# Mutations in a minibinder against a putative Pedobacter membrane protein

The starting binder, a 63-residue miniprotein, covered a largely helical surface on a putative membrane protein from Pedobacter. That surface combined a hydrophobic stretch near the target's N-terminus with a second helical face bordered by lysines.

Target sequence: MRSKTILIALLSSVSLLAACSGNSNNDRPKGSANDTATMASAGSSNADTAVNVTSSEEDNIYYKAVVFGMLQVETAKLAITQSSDPKVKVLAGTVVKDYRKPIAEIKKIAEDKGVRMPVILPFSDQDRVTALEKLKGKDFDKQYLRMLLSEHEKAVKFLTEASNDSDAATSAFALNTLPVTEGHLKKAATIKL

Starting binder: QFDFGQFLLDLLDFFAENDIDDFPDDDGDDDDGYEVMATYFRRNPRVFRRFMRRRARRRRAAA

A model of the two together, with the target as the first chain:
């Protein structure tokens, strides 16, 4: 039996129950379970690890992490709608969910340090998103996964470096984000197209 | 026809609206993305009922 049919049947059965009168009353959540892992950004310190290539503001952990996160969310949103593979779509949904909070966190750390952050993807990354969007079927899926693997490998490297940063908020961010990034890398590597 | 992409986008919106820091995860035991979703909802029936009530409310509001 196809797994799609099982999922559709499950959705249909609950819809019938939800159409019952409002007497399903006791479904009201009684409290919240916000297992928010608040990542405490404690302490301040100097960020002195920038490597000056073209612009020091673009060769730093804050810029790299923001651009990486934005690119991942943008390309994953395309994959959710355009991928022909349900496993790719689910992975992409996980990526969107997992990077929304880290992007906001690293932007806040950068703001507290007076580091300028991009508001939109750099044009070269926008061109990569546009090129991906034009692909279809298996060609889309192959290119999406290739981009994801390559970018996550780069992110593991710069997050590993940042985990040794003298700034406590920065090193904590890197330590908390590394397992998320490595998890996506491992999952993507197991998808066979 | 069932639009799995739109379903996942709606689920992401639901989680964001309700401050739920979770998403269905493929632990390597599931065969495909549909099975990942079905397994998640069987394990999380209260999340599933809340999500389905949201969908029903949105259909009524759109009618």
């Amino acid at each position: 039996m196809r797994s799609k049919t099982i999922l559709i049947a499950l959705l249909s059965s609950v819809s019938l129950l939800a159409a019952c009168s409002g007497n399903s009353n006791n479904d009201r959540p009684k409290g919240s379970a916000n297992d928010t892992a608040t990542m405490a950004s404690a302490g301040s310190s100097n960020a002195d690890t920038a490597v000056n290539v073209t612009s020091s503001e673009e060769d730093n952990i804050y810029y790299k992490a923001v651009v990486f996160g934005m690119l991942q969310v943008e390309t994953a949103k395309l994959a959710i709608t355009q991928s022909s593979d349900p496993k790719v779509k689910v992975l992409a949904g996980t990526v969107v969910k997992d990077y929304r909070k880290p992007i906001a966190e690293i932007k806040k750390i950068a703001e507290d340090k007076g580091v300028r952050m991009p508001v939109i993807l750099p044009f070269s990354d926008q061109d990569r998103v546009t090129a991906l969007e034009k692909l279809k079927g298996k060609d889309f899926d192959k290119q999406y996964l290739r981009m994801l693997l390559s970018e996550h490998e780069k992110a593991v490297k710069f997050l590993t470096e940042a985990s040794n940063d003298s700034d406590a908020a920065t090193s904590a961010f890197a330590l908390n984000t590394l397992p998320v990034t490595e998890g996506h890398l491992k999952k993507a590597a197991t998808i066979k197209l | 026809q069932f639009d799995f992409g739109q379903f996942l986008l709606d689920l992401l919106d639901f989680f964001a609206e309700n401050d739920i820091d979770d998403f269905p995860d493929d632990d390597g035991d599931d065969d495909d993305g549909y099975e990942v979703m079905a397994t998640y909802f069987r394990r999380n029936p209260r999340v599933f009922r809340r999500f389905m009530r949201r969908r029903a409310r949105r259909r009524r509001a759109a009618a």

All structures, and all gains, losses or unchanged outcomes, were estimated by computation rather than measured. Each mutant was built from the running best and compared with it.

## 1. G33A/Y34E/R49A

In the binder's second helix, Gly33 grazed target Pro86, Lys87 and Val90, while Tyr34 lay against target Ser3, Lys4, Leu7 and Pro86. Arg49, in the third helix, had no lasting contact. The mutant was predicted to be very harmful, and no reliable binding pose emerged. Replacing an aromatic ring with a charge beside target Leu7 was a plausible cause, although the mutations were not tested separately.

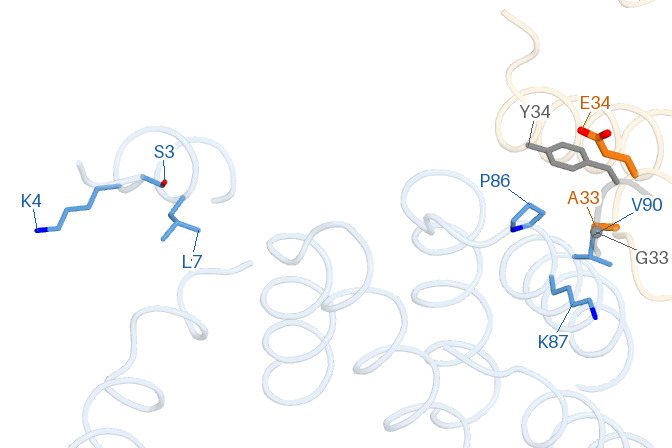
Y34E and G33A near target Leu7, Pro86 and Val90, with old side chains gray, new ones orange and target residues blue. Each close-up shows one of several predicted models, with close polar atoms joined by dashes; only those that persist from model to model count as bonds in the text.

## 2. G5D/D26S

Binder Gly5, in the first helix, lightly touched target Ile80 and Lys89, and loop residue Asp26 formed a salt bridge with target Lys87. This pair was predicted to do severe harm, leaving the binder's placement uncertain. Aspartate may have been too bulky and polar for the space beside target Ile80.

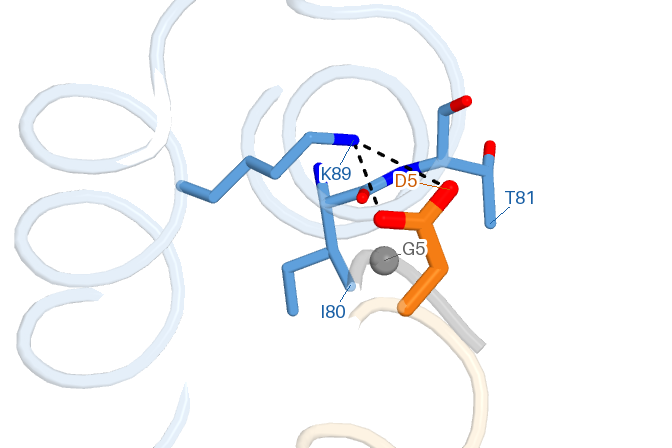
G5D beside target Ile80, Thr81 and Lys89.

## 3. L12F/D26E/G33A

Binder Leu12, in the first helix, rested on target Gly93, Val96 and Lys97. Binder Asp26 paired with target Lys87, and Gly33 skimmed the surface around target Pro86. The prediction was strongly harmful, with no dependable pose. A phenyl ring may have fitted the leucine's site poorly, but G33A, shared with the first mutant, was also suspect.

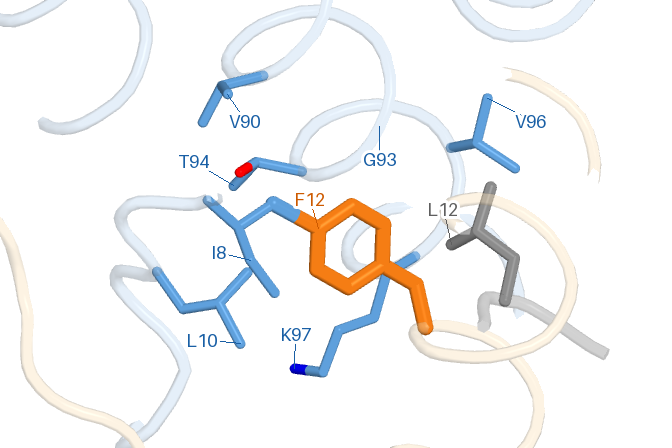
L12F facing target Gly93, Val96 and Lys97.

## 4. L8D/F23Q

Leu8 in the binder's first helix contacted target Lys89 and Val90, while loop residue Phe23 covered target Gly93, Thr94 and Lys97. Changing both was predicted to be highly harmful, and the complex could not be modelled with confidence. Two nonpolar anchors had become polar, which probably left this helical face poorly covered.

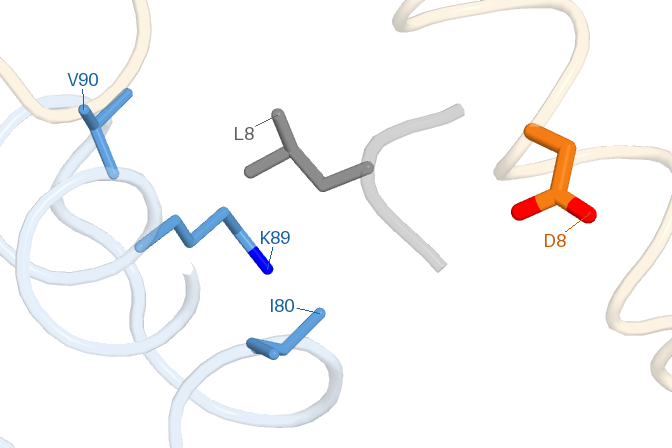
L8D, overlaid on the earlier pose, near target Lys89 and Val90.

## 5. L11F/A16D

Both mutations fell in the binder's first helix, where Leu11 made no regular target contact and Ala16 just reached target Arg100. Together they were predicted to be very harmful and gave no trustworthy pose. The contacts did not explain this. Phenylalanine might have disturbed the binder's own packing, or aspartate, a poor helix former, might have weakened the helix.

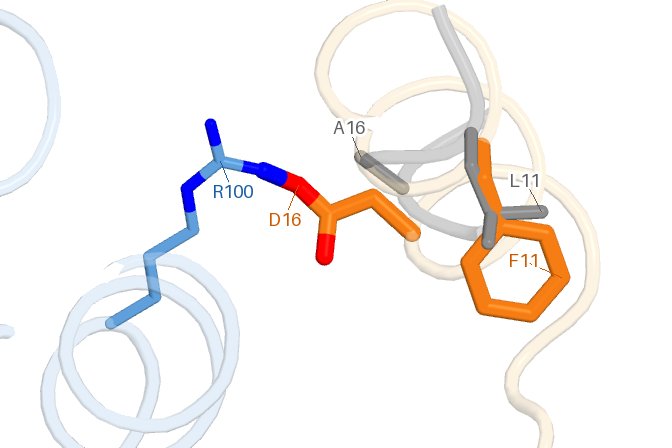
A16D and L11F, shown with target Arg100.

## 6. L9F/M37K/M52Y

These mutations spanned all three binder helices: Leu9 touched target Ile80, Met37 touched target Leu7 and Val90, and Met52 touched target Leu11 and Val14. Severe harm was predicted, and no pose was convincing. The lysine brought charge to a nonpolar patch and the two rings added bulk, any of which could have spoiled the fit.

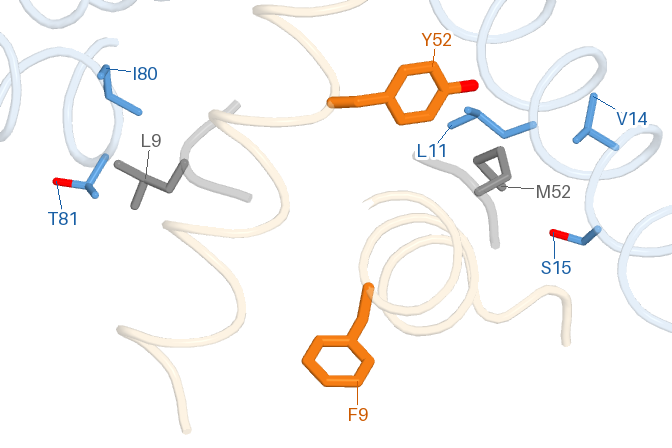
M52Y and L9F, overlaid on the earlier pose, near target Leu11, Val14 and Ile80.

## 7. D19L/E35N

Binder Asp19 sat in a loop without persistent target contact, and Glu35, in the second helix, brushed target Ser3. The mutant was predicted to be harmful. Neither new residue engaged the target, but the pose moved and three contacts disappeared: binder Phe4 with target Leu7, binder Phe7 with target Leu11, and binder Tyr34 with target Ser3. The damage therefore appeared indirect, through a looser hold on the target's N-terminal helix.

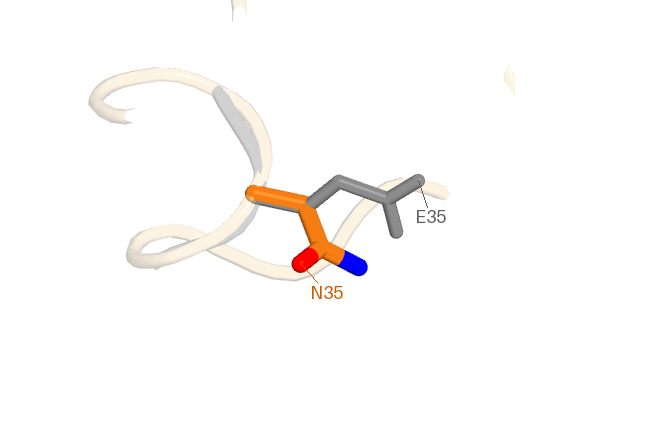
E35N, with the old binder overlaid on the new pose and no target residue near enough to draw.

## 8. A16E/D26S/D29E

Binder Ala16 lay at the edge of target Arg100. In the binder's acidic loop, Asp26 bridged to target Lys87, whereas Asp29 had no stable partner. This combination was predicted to be helpful and became the running best.

In a shifted pose, binder Glu16 lay against target Arg100 and formed a salt bridge with it, while Ser26 and Glu29 made no lasting contacts. Glutamate is longer than aspartate and better suited to helices, which may explain the contrast with A16D, although neither was tested alone. The salt bridge from position 26 was dispensable here, pointing to G5D as the likelier problem in mutant 2.

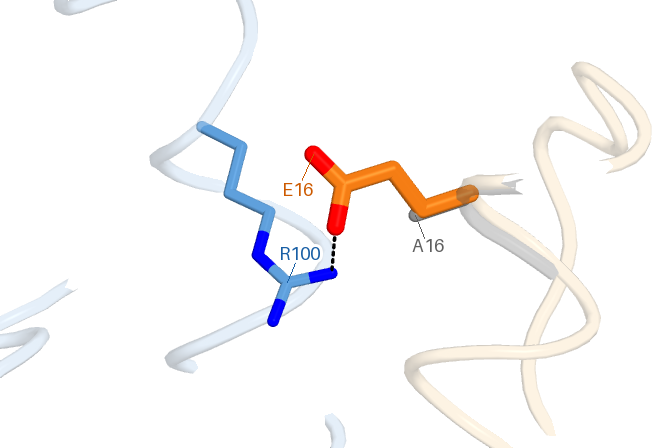
A16E beside target Arg100, with the old binder overlaid on the new pose.

## 9. R54Y/A56P

Arg54 and Ala56 belonged to the binder's third helix, and neither consistently touched the target. Their replacement was predicted to be very harmful. The new residues also stayed clear of the target, so contacts offered no explanation. Proline interrupts helical hydrogen bonding and may have distorted the helix carrying binder Phe48 and Met52.

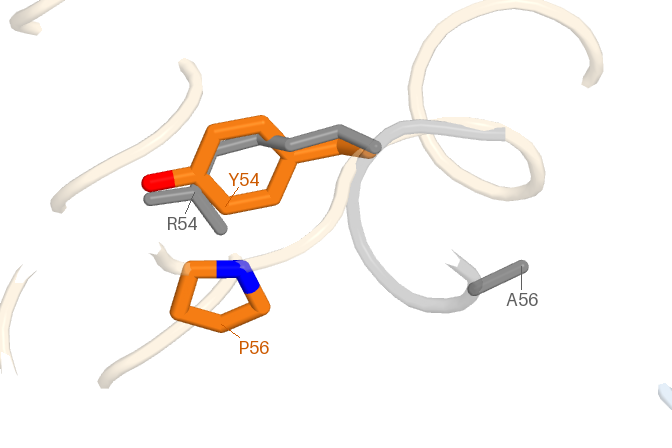
R54Y and A56P, with the old binder overlaid on the new pose and no target residue within drawing range.

## 10. L12M/D22Y

Binder Leu12 sat on target Gly93, Val96 and Lys97, and loop residue Asp22 made marginal contact with the same lysine. The predicted effect was severely harmful, with no reliable placement of the binder. Flexible methionine may have matched the site less well than branched leucine, and tyrosine removed a negative charge near target Lys97.

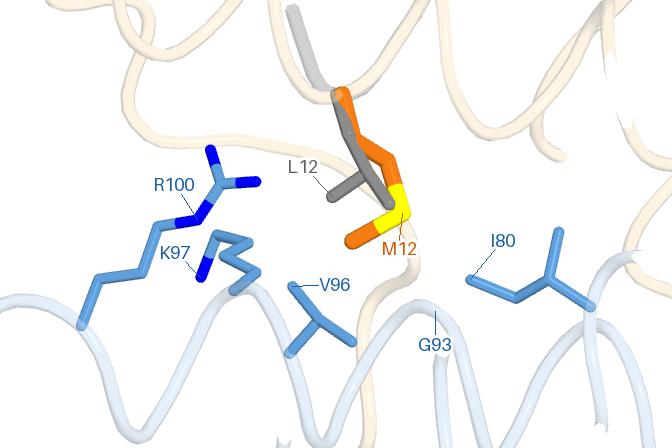
L12M near target Gly93, Val96 and Lys97.

## 11. L9F/L12A

In the running best, binder Leu9 contacted target Ile80 and Thr81, one helical turn from binder Leu12 on target Gly93, Val96 and Lys97. This mutant was predicted to be highly harmful and lacked a credible pose. Alanine probably left a gap, although L9F had also appeared in a harmful mutant. Larger, similar-sized and smaller replacements for binder Leu12 had now all fared badly, always alongside other mutations.

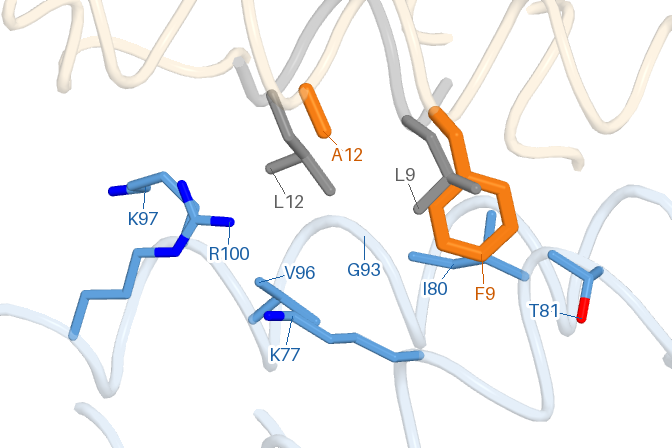
L12A and L9F, overlaid on the earlier pose, near target Ile80, Thr81, Val96 and Lys97.

## 12. D3L/D32H

Of these two binder loop aspartates, Asp3 had no steady partner and Asp32 hydrogen-bonded to target Ser3. Replacing them was predicted to cause major harm, and the pose became uncertain. Disrupting the hydrogen bond may have mattered, as may removing two negative charges from a binder facing a lysine-rich surface.

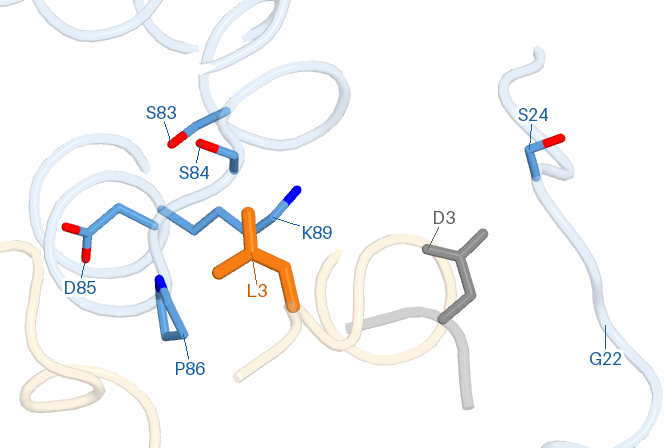
D3L, overlaid on the earlier pose, near target Asp85, Pro86 and Lys89.

## 13. D3S/D13E

Binder Asp3 made no sustained target contact, and Asp13, in the first helix, only grazed target Arg100. The pair was predicted to be very harmful. Neither Ser3 nor Glu13 of the binder held a target contact, and so small an interface change did not account for the result. Both mutants at position 3 had fared poorly, so the aspartate may have supported the binder's own structure.

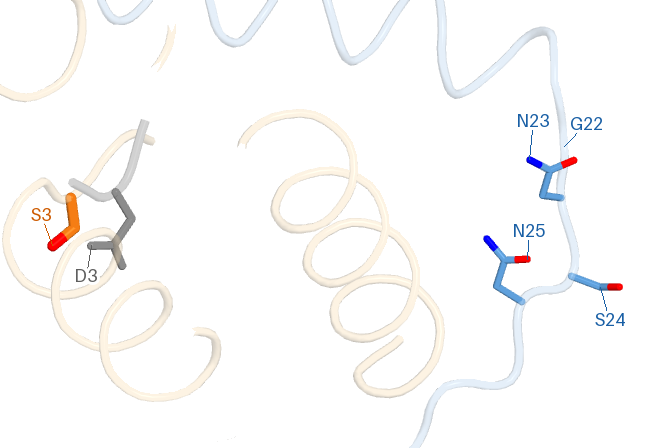
D3S near target Gly22, Asn23, Ser24 and Asn25.

## 14. F4E/D13K

Phe4, in the binder's first helix, spanned target Leu7, Pro86, Lys89 and Val90, while binder Asp13 lay at the fringe of target Arg100. The prediction was again strongly harmful, and no dependable complex emerged. Glutamate removed a ring linking two target helices, and lysine placed a positive charge near an arginine; either was a reasonable cause.

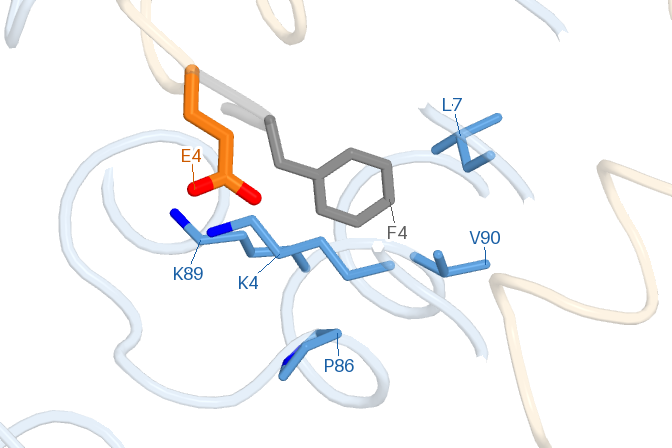
F4E, overlaid on the earlier pose, among target Leu7, Pro86, Lys89 and Val90.

## 15. D31V/M37V

Binder loop residue Asp31 lightly touched target Lys87, and Met37, in the second helix, lay against target Leu7 and Val90. The mutations were predicted to be helpful and were carried forward as the running best.

Binder Val31 still only skimmed target Lys87, while Val37 kept the contact with target Leu7 but lost Val90. As the pose shifted, binder Asp30 gained a salt bridge with target Lys87 and binder Asp32 settled against target Ser3. The benefit may thus have come from reseating the loop. Unlike the earlier lysine, valine kept position 37 nonpolar.

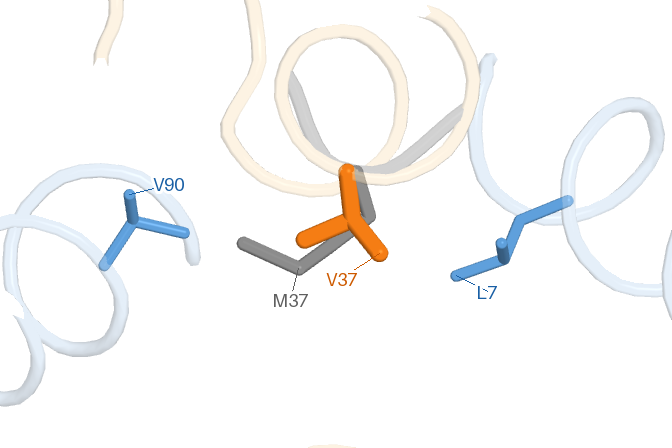
M37V near target Leu7 and Val90, with the old binder overlaid on the new pose.

## 16. G28D/V36I

Gly28 in the binder's loop made slight contact with target Thr190, as did second-helix Val36 with target Val90. This pair was predicted to be helpful, and it became the running best.

Binder Ile36 packed against target Lys87 and Val90, and binder Asp28 formed a backbone hydrogen bond with that lysine. The pose moved again: binder Asp25 rested against target Lys187, Asp27 formed a salt bridge with it, and binder Glu29 reached target Thr190. The two contacts gained by binder Asp30 and Asp32 in the previous mutant were lost. Isoleucine's extra carbon probably filled space at the interface, but its contribution could not be separated from the loop's.

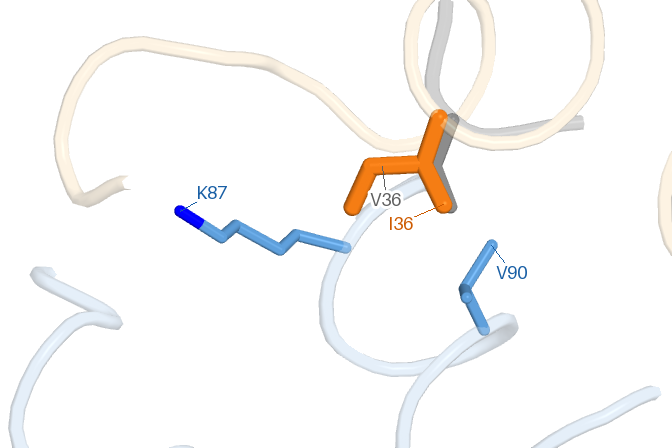
V36I beside target Lys87 and Val90.

## Final design

Mutant 16 was the best overall. It carried A16E/D26S/G28D/D29E/D31V/V36I/M37V, had a confidently modelled interface, and was predicted to be far better than the start.

Final binder: QFDFGQFLLDLLDFFEENDIDDFPDSDDEDVDGYEIVATYFRRNPRVFRRFMRRRARRRRAAA

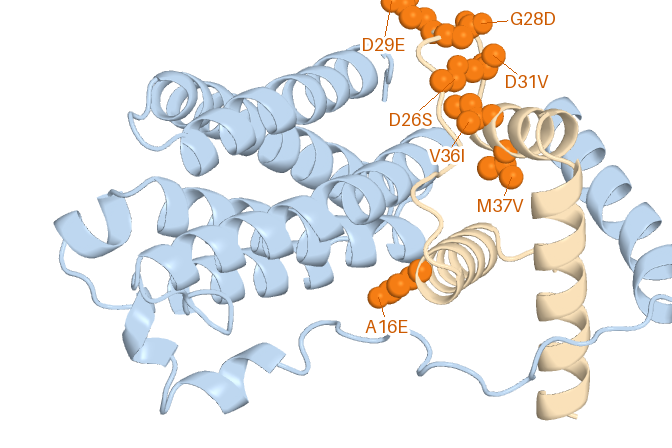
The whole final complex, with the target pale blue, the binder pale orange and side chains that differ from the start as orange spheres.

## What the target wants

The predictions favored a hydrophobic centre with an acidic rim. The target's N-terminal helix, notably Leu7, Leu11 and Val14, was covered by aromatic binder residues Phe2, Phe4, Phe7, Tyr34 and Phe48, together with nonpolar Val37 and Met52. The target face from Ile80 to Lys97 took leucines at binder positions 8, 9 and 12, phenylalanines at 4 and 23, and isoleucine at 36.

At the rim, the models favored binder Glu16 against target Arg100, Asp21 paired with target Lys97, and Asp25 and Asp27 paired with target Lys187. Target Lys87 was held by backbone hydrogen bonds involving binder residues 28, 29 and 31, and target Ser3 by a hydrogen bond from binder Asp32.

The predictions argued against charges at the hydrophobic anchors, replacing binder Leu9 or Leu12, enlarging Gly5 or Gly33, removing Asp3, and placing proline in the third helix. Because every mutant combined several mutations, these single-position preferences remained inferences.